The target is PTS sugar transporter subunit IIA from Bacillota: MFGFLKKITESKIYAPVKGVCLPLSEVNDRVFSSKMMGEGVAFRFDGDEIFAPCSGEVIMIASTKHALGIRAENGTEVLLHIGLETVNLQGQGFEVLVQAHDKVKAHQPIVRINRKLMDDQKIDLILPMVITNTSDYEIKKYGEAQAVTCDSVVMETLKR

The starting design is an 87-residue minibinder: NEEEEENRKIRKLYLFLQKYFMKHEDEFDEKIKKAFREIYLAIYLGEYSFEELADITKEKLEKLIEVEPKKGKIIKKVVMEEIEKIR

Co-folded model of the target and the binder:
């Protein structure tokens, strides 16, 4: 019975891409697979656009544009990390469509990537998506090892 | 140049924190992970010089000591010694 839950205590976190959802253990980077950056999932994808996984506020854009943070309405802090070792591109190949402190809606495009540049540089384009304030939320995960679209819920967070 | 030297120092800090965390992964709980995560996020933001990141690192590790006194003191000693070597 959910009638006693406070408003904005739960968030649905959608896949930010059309692709395949993977467990973090399949990320070839121990920073993510060890959950140092938080609990979450990862994605393989073929497209050029990355979409907001939740409605909320942009709280961080890495100076090298390879990572973005969004705070969902229930306070969940979602980090999208685009590819592995992509800090080394120094912003090349990333077109960020939002600014820090912008309000965003779920499914809104937030980054375009230059996939040809990434392929030429032999970038591993796996996309970890992690909750950076993990201990403050109960997290349910969905869709690992399955195909997803941007309408797929891959995590739900409940503020503790 | 000066910008290249700053970036080199910041990269050394980034790689050291990664290596140190991985070496002790089995020993580190969520409180310790949170401290490292906050330092990493400050690095990602790209708004800080190396010395500012050193100050932020010190602050985060001092807060860690408040909730993990024994491990936090060891971690702070090791990390701050490495920061000094990087200087």
């Amino acid at each position: 019975m959910f009638g006693f839950l406070k408003k904005i205590t739960e968030s649905k976190i959608y896949a930010p891409v059309k692709g395949v959802c993977l467990p973090l253990s399949e990320v070839n980077d121990r920073v993510f697979s060890s959950k140092m950056m938080g609990e979450g999932v990862a994605f393989r994808f073929d497209g050029d656009e990355i979409f907001a996984p939740c409605s909320g506020e942009v709280i961080m854009i890495a100076s090298t544009k390879h990572a973005l943070g969004i705070r969902a309405e229930n306070g969940t802090e979602v980090l999208l990390h685009i590819g592995l070792e992509t800090v080394n591109l120094q912003g090349q190949g990333f077109e960020v469509l939002v600014q820090a402190h912008d309000k965003v809606k779920a499914h809104q495009p937030i980054v375009r990537i230059n996939r040809k540049l990434m392929d030429d540089q032999k970038i591993d384009l796996i996309l970890p998506m992690v909750i950076t304030n993990t201990s403050d939320y109960e997290i349910k995960k969905y869709g690992e090892a399955q195909a997803v679209t941007c309408d797929s819920v891959v995590m739900e967070t409940l503020k503790r | 140049n000066e910008e290249e030297e700053e970036n080199r120092k910041i990269r050394k800090l980034y790689l050291f924190l990664q290596k140190y965390f991985m070496k002790h992964e089995d020993e580190f709980d969520e409180k310790i992970k949170k401290a490292f995560r906050e330092i990493y996020l400050a690095i990602y933001l790209g708004e800080y010089s190396f010395e500012e990141l050193a100050d932020i690192t010190k602050e985060k590790l001092e807060k860690l000591i408040e909730v993990e006194p024994k491990k936090g003191k060891i971690i702070k000693k090791v990390v701050m010694e490495e920061i000094e070597k990087i200087r």

The site combines nonpolar target residues, including V31, F32, M36, M37, M60 and L79, with polar ones such as D29, R30, S63, H81 and N88. The binder meets it with helix 1, which lies along target R30 and V31, and helix 2, which runs from target S34 across M37 to H81. All structures and binding effects here come from computation, not measurement.

The F21->M change, in helix 1, is predicted to hurt binding. Methionine still rests against target M36, but binder K33 and Y44 lose their hydrogen bonds to the target backbone, although L45 gains one. The rigid ring may hold the interface in place better than a flexible chain.

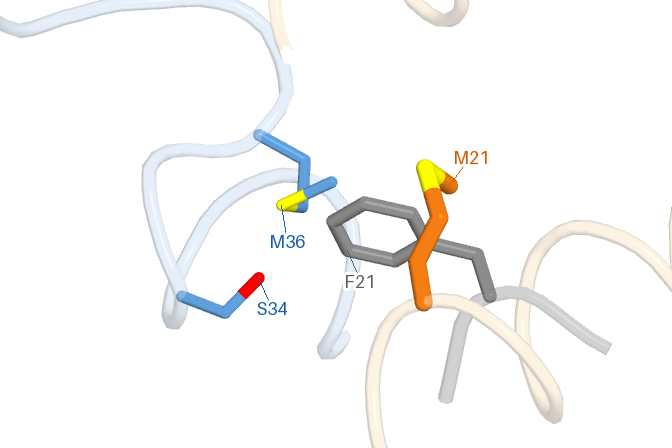
F21->M beside target S34 and M36, with the old side chain gray, the new one orange and target residues blue. In every panel, a dashed line is a polar contact in that particular model; only those that persist from model to model count as bonds in the text.

One would expect the L45->E variant to bind far more weakly than the running best. This helix 2 leucine grazes target M60, I61 and S63, and with glutamate no reliable complex emerges. A charge is probably costly beside that largely nonpolar patch.

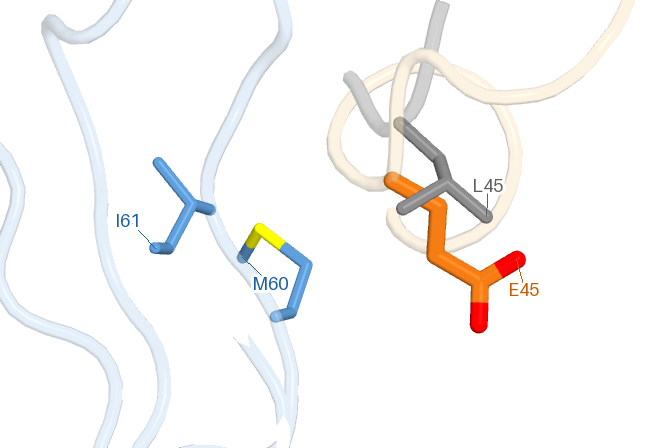
L45->E with target M60 and I61.

The E25->N/K33->H/Y44->T mutant is predicted to bind much less avidly than the running best, and cannot be placed with confidence. It replaces a salt bridge partner for target R30, a hydrogen bond donor to target S34 and a ring against target H66 and H81. No single change can be assigned the loss.

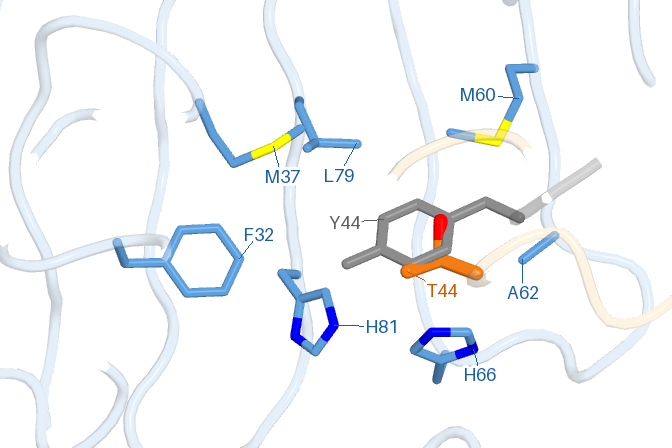
Y44->T with target residues including M37, H66 and H81.

The M22->V change, in helix 1, is predicted to help binding. Methionine touches target R30 and V31, whereas valine keeps only R30, and binder F36 now reaches target M36. A compact nonpolar side chain may let the helices settle more closely. This variant becomes the running best.

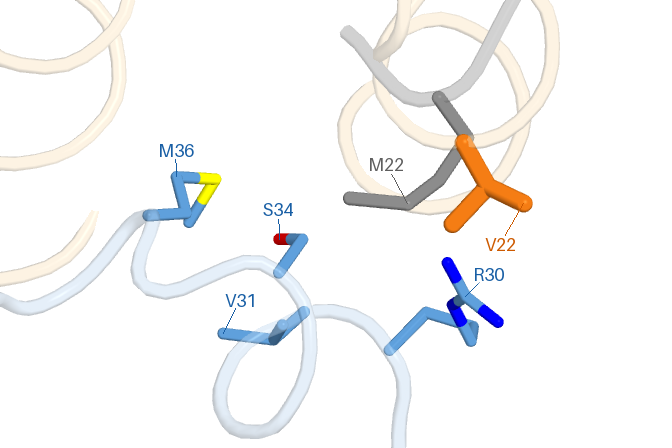
M22->V with target R30, V31, S34 and M36.

The L45->K variant's affinity is estimated to be far lower than that of the running best. Lysine still lies against target M60, but binder R37 and Y44 lose hydrogen bonds to the backbone of target T132 and S63, respectively. With both charges disfavored, the position seems to need a nonpolar residue.

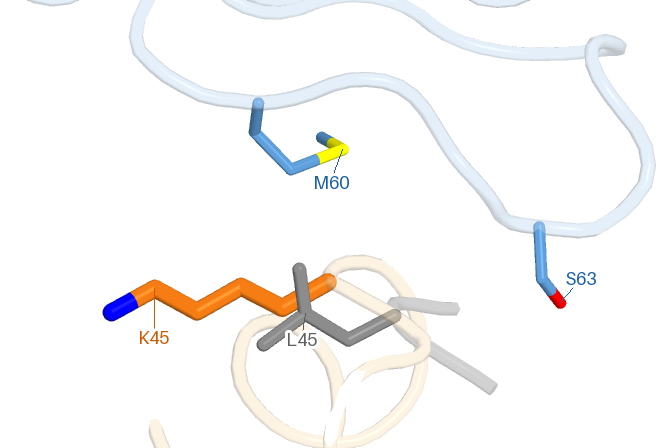
L45->K with target M60 and S63.

For V22->D, the predicted binding outlook is strongly negative. Valine leans on target R30, but aspartate yields no dependable arrangement, despite its potential to pair with arginine. Nonpolar contact presumably matters more here, and aspartate is also a poor helix former.

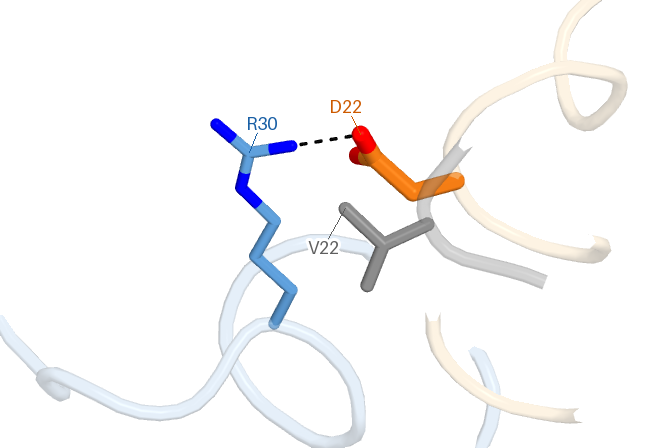
V22->D with target R30.

In brief, the prediction for R11->S is much worse. In the running best this helix 1 arginine only brushes target N88, yet serine leaves the binder without a trustworthy placement. So light a contact does not explain so large an effect.

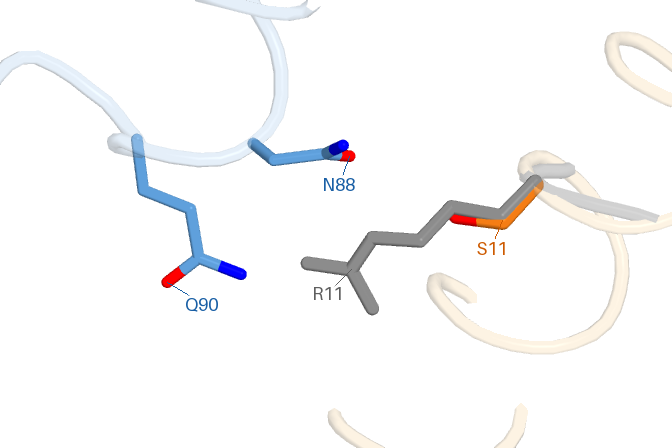
R11->S, laid onto the earlier design's pose, with target N88 and Q90.

The R11->H variant would be expected to bind more weakly than the running best. Histidine also skims target N88. Binder Y14 gains contact with target V87, while binder R37 loses its hydrogen bond to target T132. Both replacements suggest that arginine's length or positive charge is useful here.

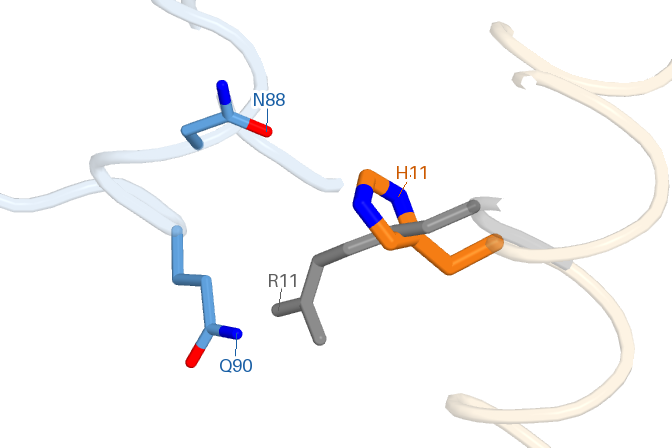
R11->H with target N88 and Q90.

The K33->W mutant should, by prediction, bind far less avidly than the running best. The helix 2 lysine donates a hydrogen bond to the backbone of target S34 and lies along M36. Tryptophan gives no credible complex, perhaps because its ring is too bulky for that spot.

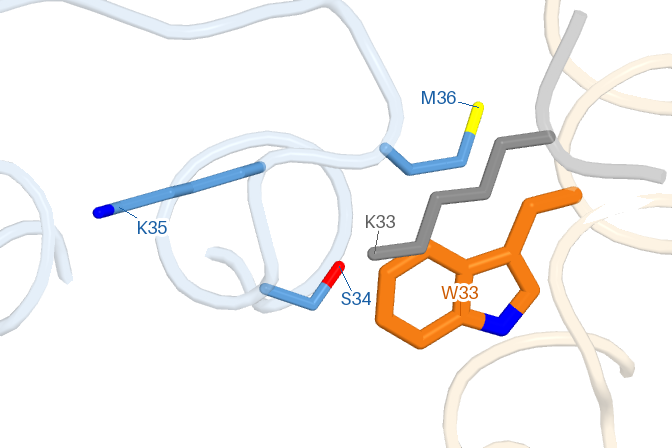
K33->W with target S34, K35 and M36.

The G46->H change, in the loop after helix 2, is computed to hurt binding. Glycine scarcely meets target S63, while histidine bonds to it through the backbone and touches target T64 and V87. Helix 1 gains contacts too, but binder K33 loses its hold on target S34 and M36, and Y44 its bond to target S63. The additions apparently do not repay these losses.

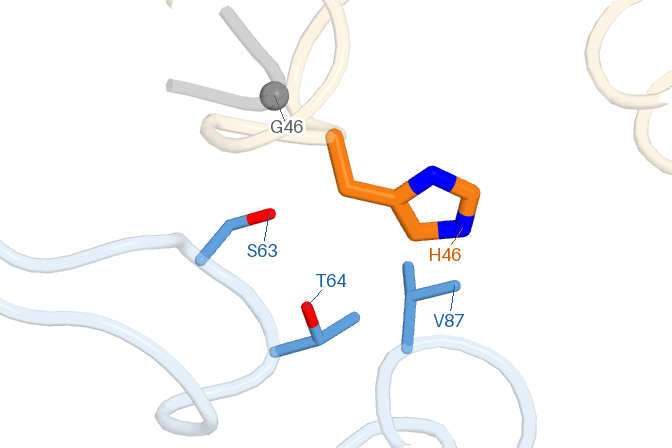
G46->H with target S63, T64 and V87.

The E25->Q variant's estimated affinity is lower than that of the running best. Glutamate in helix 1 forms a salt bridge with target R30, whereas neutral glutamine merely grazes target S34. Losing the charge pair is the likely cost, and binder K33 also slips off target M36.

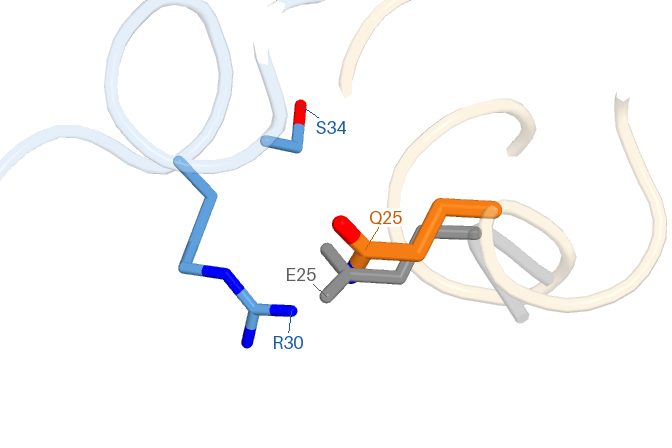
E25->Q with target R30 and S34.

For Y44->F, the predicted outlook is positive. Tyrosine sits against target H66, A67 and H81, hydrogen bonding to H81 and, through its backbone, to S63. Phenylalanine instead nestles among target F32, M37, L79 and H81, a mostly nonpolar pocket that plausibly prefers a ring without a hydroxyl. Binder R11 gains a salt bridge to target E85 and Y14 a hydrogen bond to target D29, though K33 lets go of target S34 and M36. The change is carried forward.

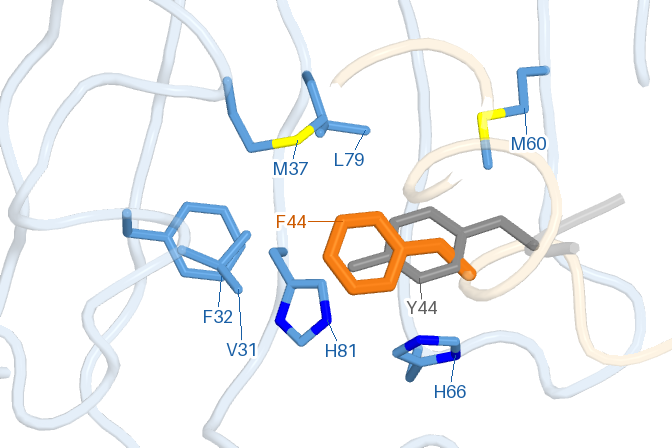
Y44->F with target residues including F32, M37, L79 and H81.

Made on this new background, E25->Q is, in a word, better by prediction, and it is kept. Glutamate no longer pairs with target R30, and either residue only brushes target S34. There is thus no salt bridge left to lose, which may explain the reversal, though the contacts do not account for the gain itself.

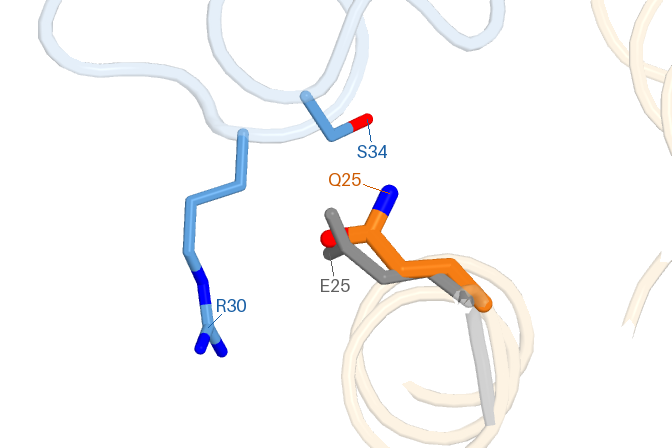
E25->Q with target R30 and S34.

One would expect the Q18->Y/K33->W/F44->L variant to bind much more weakly than the running best. Tyrosine in helix 1 adds contact with target M36 but gives up glutamine's hydrogen bond to target D29. Tryptophan hardly engages the target. Leucine keeps target M37 and H81 and gains a backbone bond to H66, but loses F32 and L79. Any of these changes could contribute.

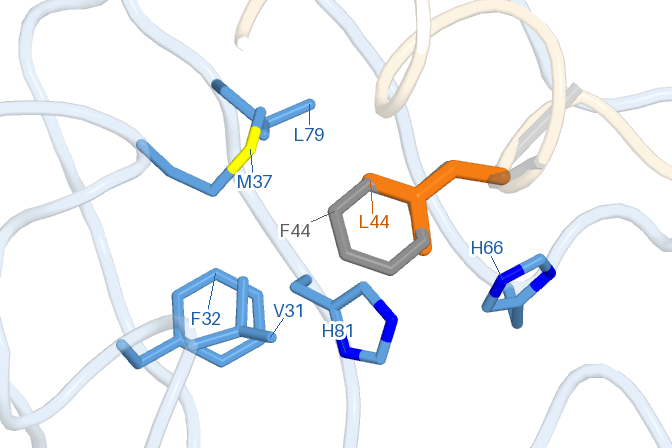
F44->L with target residues including F32, M37, L79 and H81.

The E6->N/N7->R/E47->K mutant is predicted to bind more avidly than the running best, and replaces it. In helix 1, R7 hydrogen bonds to target Q90, which N7 only approached, while binder E3 loses its bond to Q90. Position 6 has no steady contact, and loop position 47 skims target S63 either way. The added positive charge may suit a site bearing D29 and E85, but the individual contributions are unresolved.

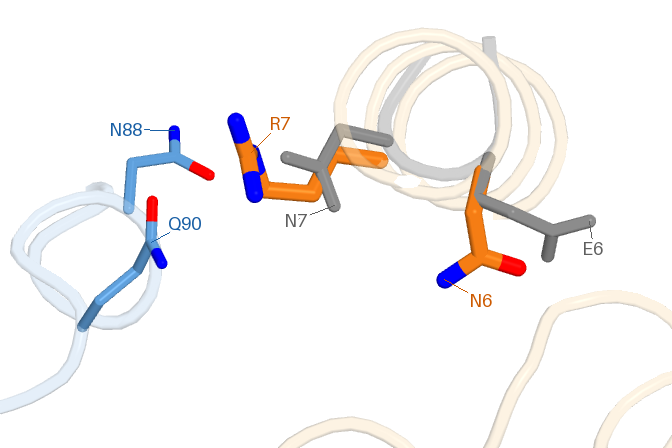
N7->R and E6->N with target N88 and Q90.

The F44->T change is predicted to hurt binding severely. Threonine loses the ring's close contact with target F32, M37 and L79, and only grazes A62, H66, A67 and H81. It is probably too small and polar to fill the pocket.

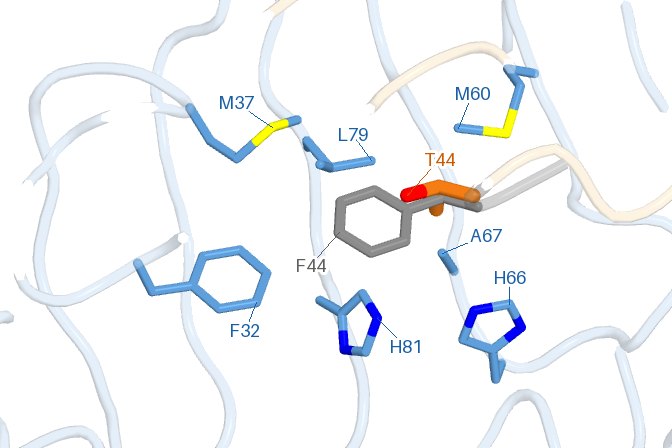
F44->T with target residues including F32, M37, L79 and H81.

The F21->G variant's affinity is estimated to fall below that of the running best. Glycine all but leaves target M36. Binder F28 and K33 take up contact there, but R37 loosens its grip on target M37 and T132. As with methionine, the ring appears to be missed, and glycine may also weaken the helix.

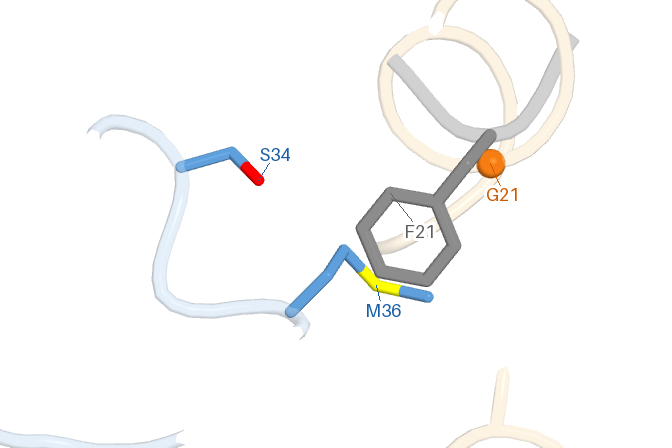
F21->G with target S34 and M36.

For Q18->W, the computed outlook is strongly negative. Glutamine hydrogen bonds to target D29 and fits against R30 and V31, while tryptophan produces no convincing complex. A large ring may crowd this spot and disrupt the polar pairing.

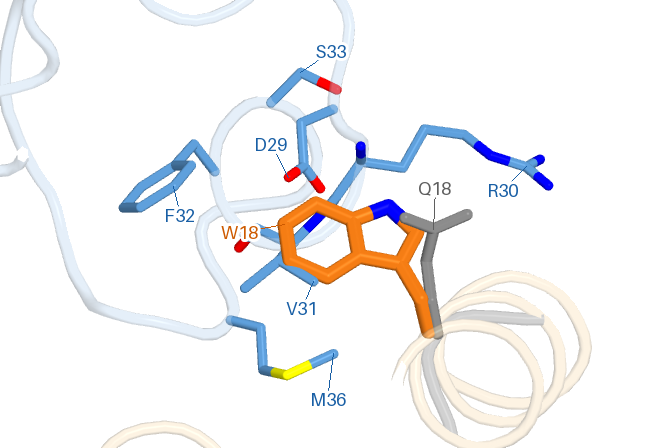
Q18->W, laid onto the earlier design's pose, with target residues including D29, R30 and V31.

The best design overall carries E6->N/N7->R/M22->V/E25->Q/Y44->F/E47->K, and is predicted to bind far better than the start, with a confidently modelled interface: NEEEENRRKIRKLYLFLQKYFVKHQDEFDEKIKKAFREIYLAIFLGKYSFEELADITKEKLEKLIEVEPKKGKIIKKVVMEEIEKIR

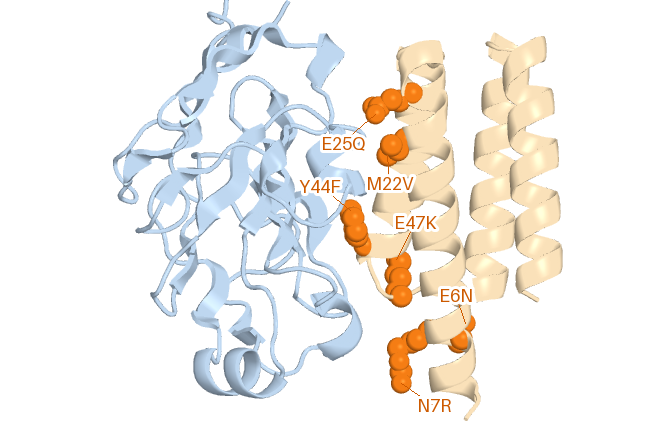
The whole final complex, with the target pale blue, the binder pale orange and side chains that differ from the start as orange spheres.

For this target, the predictions favor a nonpolar center. Binder position 44 does best with phenylalanine among target F32, M37, L79 and H81, with leucine at 45 against target M60, phenylalanine at 21 against target M36 and a compact valine at 22 beside target R30. Binder F36, Y40 and L41 also cover target M36 or M37, though they are not tested by substitution.

Around that center, the predictions favor polar side chains with reach: arginine at 11 for target E85 and glutamine at 18 for target D29. Binder R37 bonds to the target backbone, and R7, introduced with other changes, to target Q90. Position 25 prefers glutamate while it pairs with target R30, and glutamine once that bridge is gone. The choices to avoid are a charge at 45, aspartate at 22, tryptophan at 18 or 33, histidine in place of G46, shorter residues at 11, and loss of the ring at 21 or 44.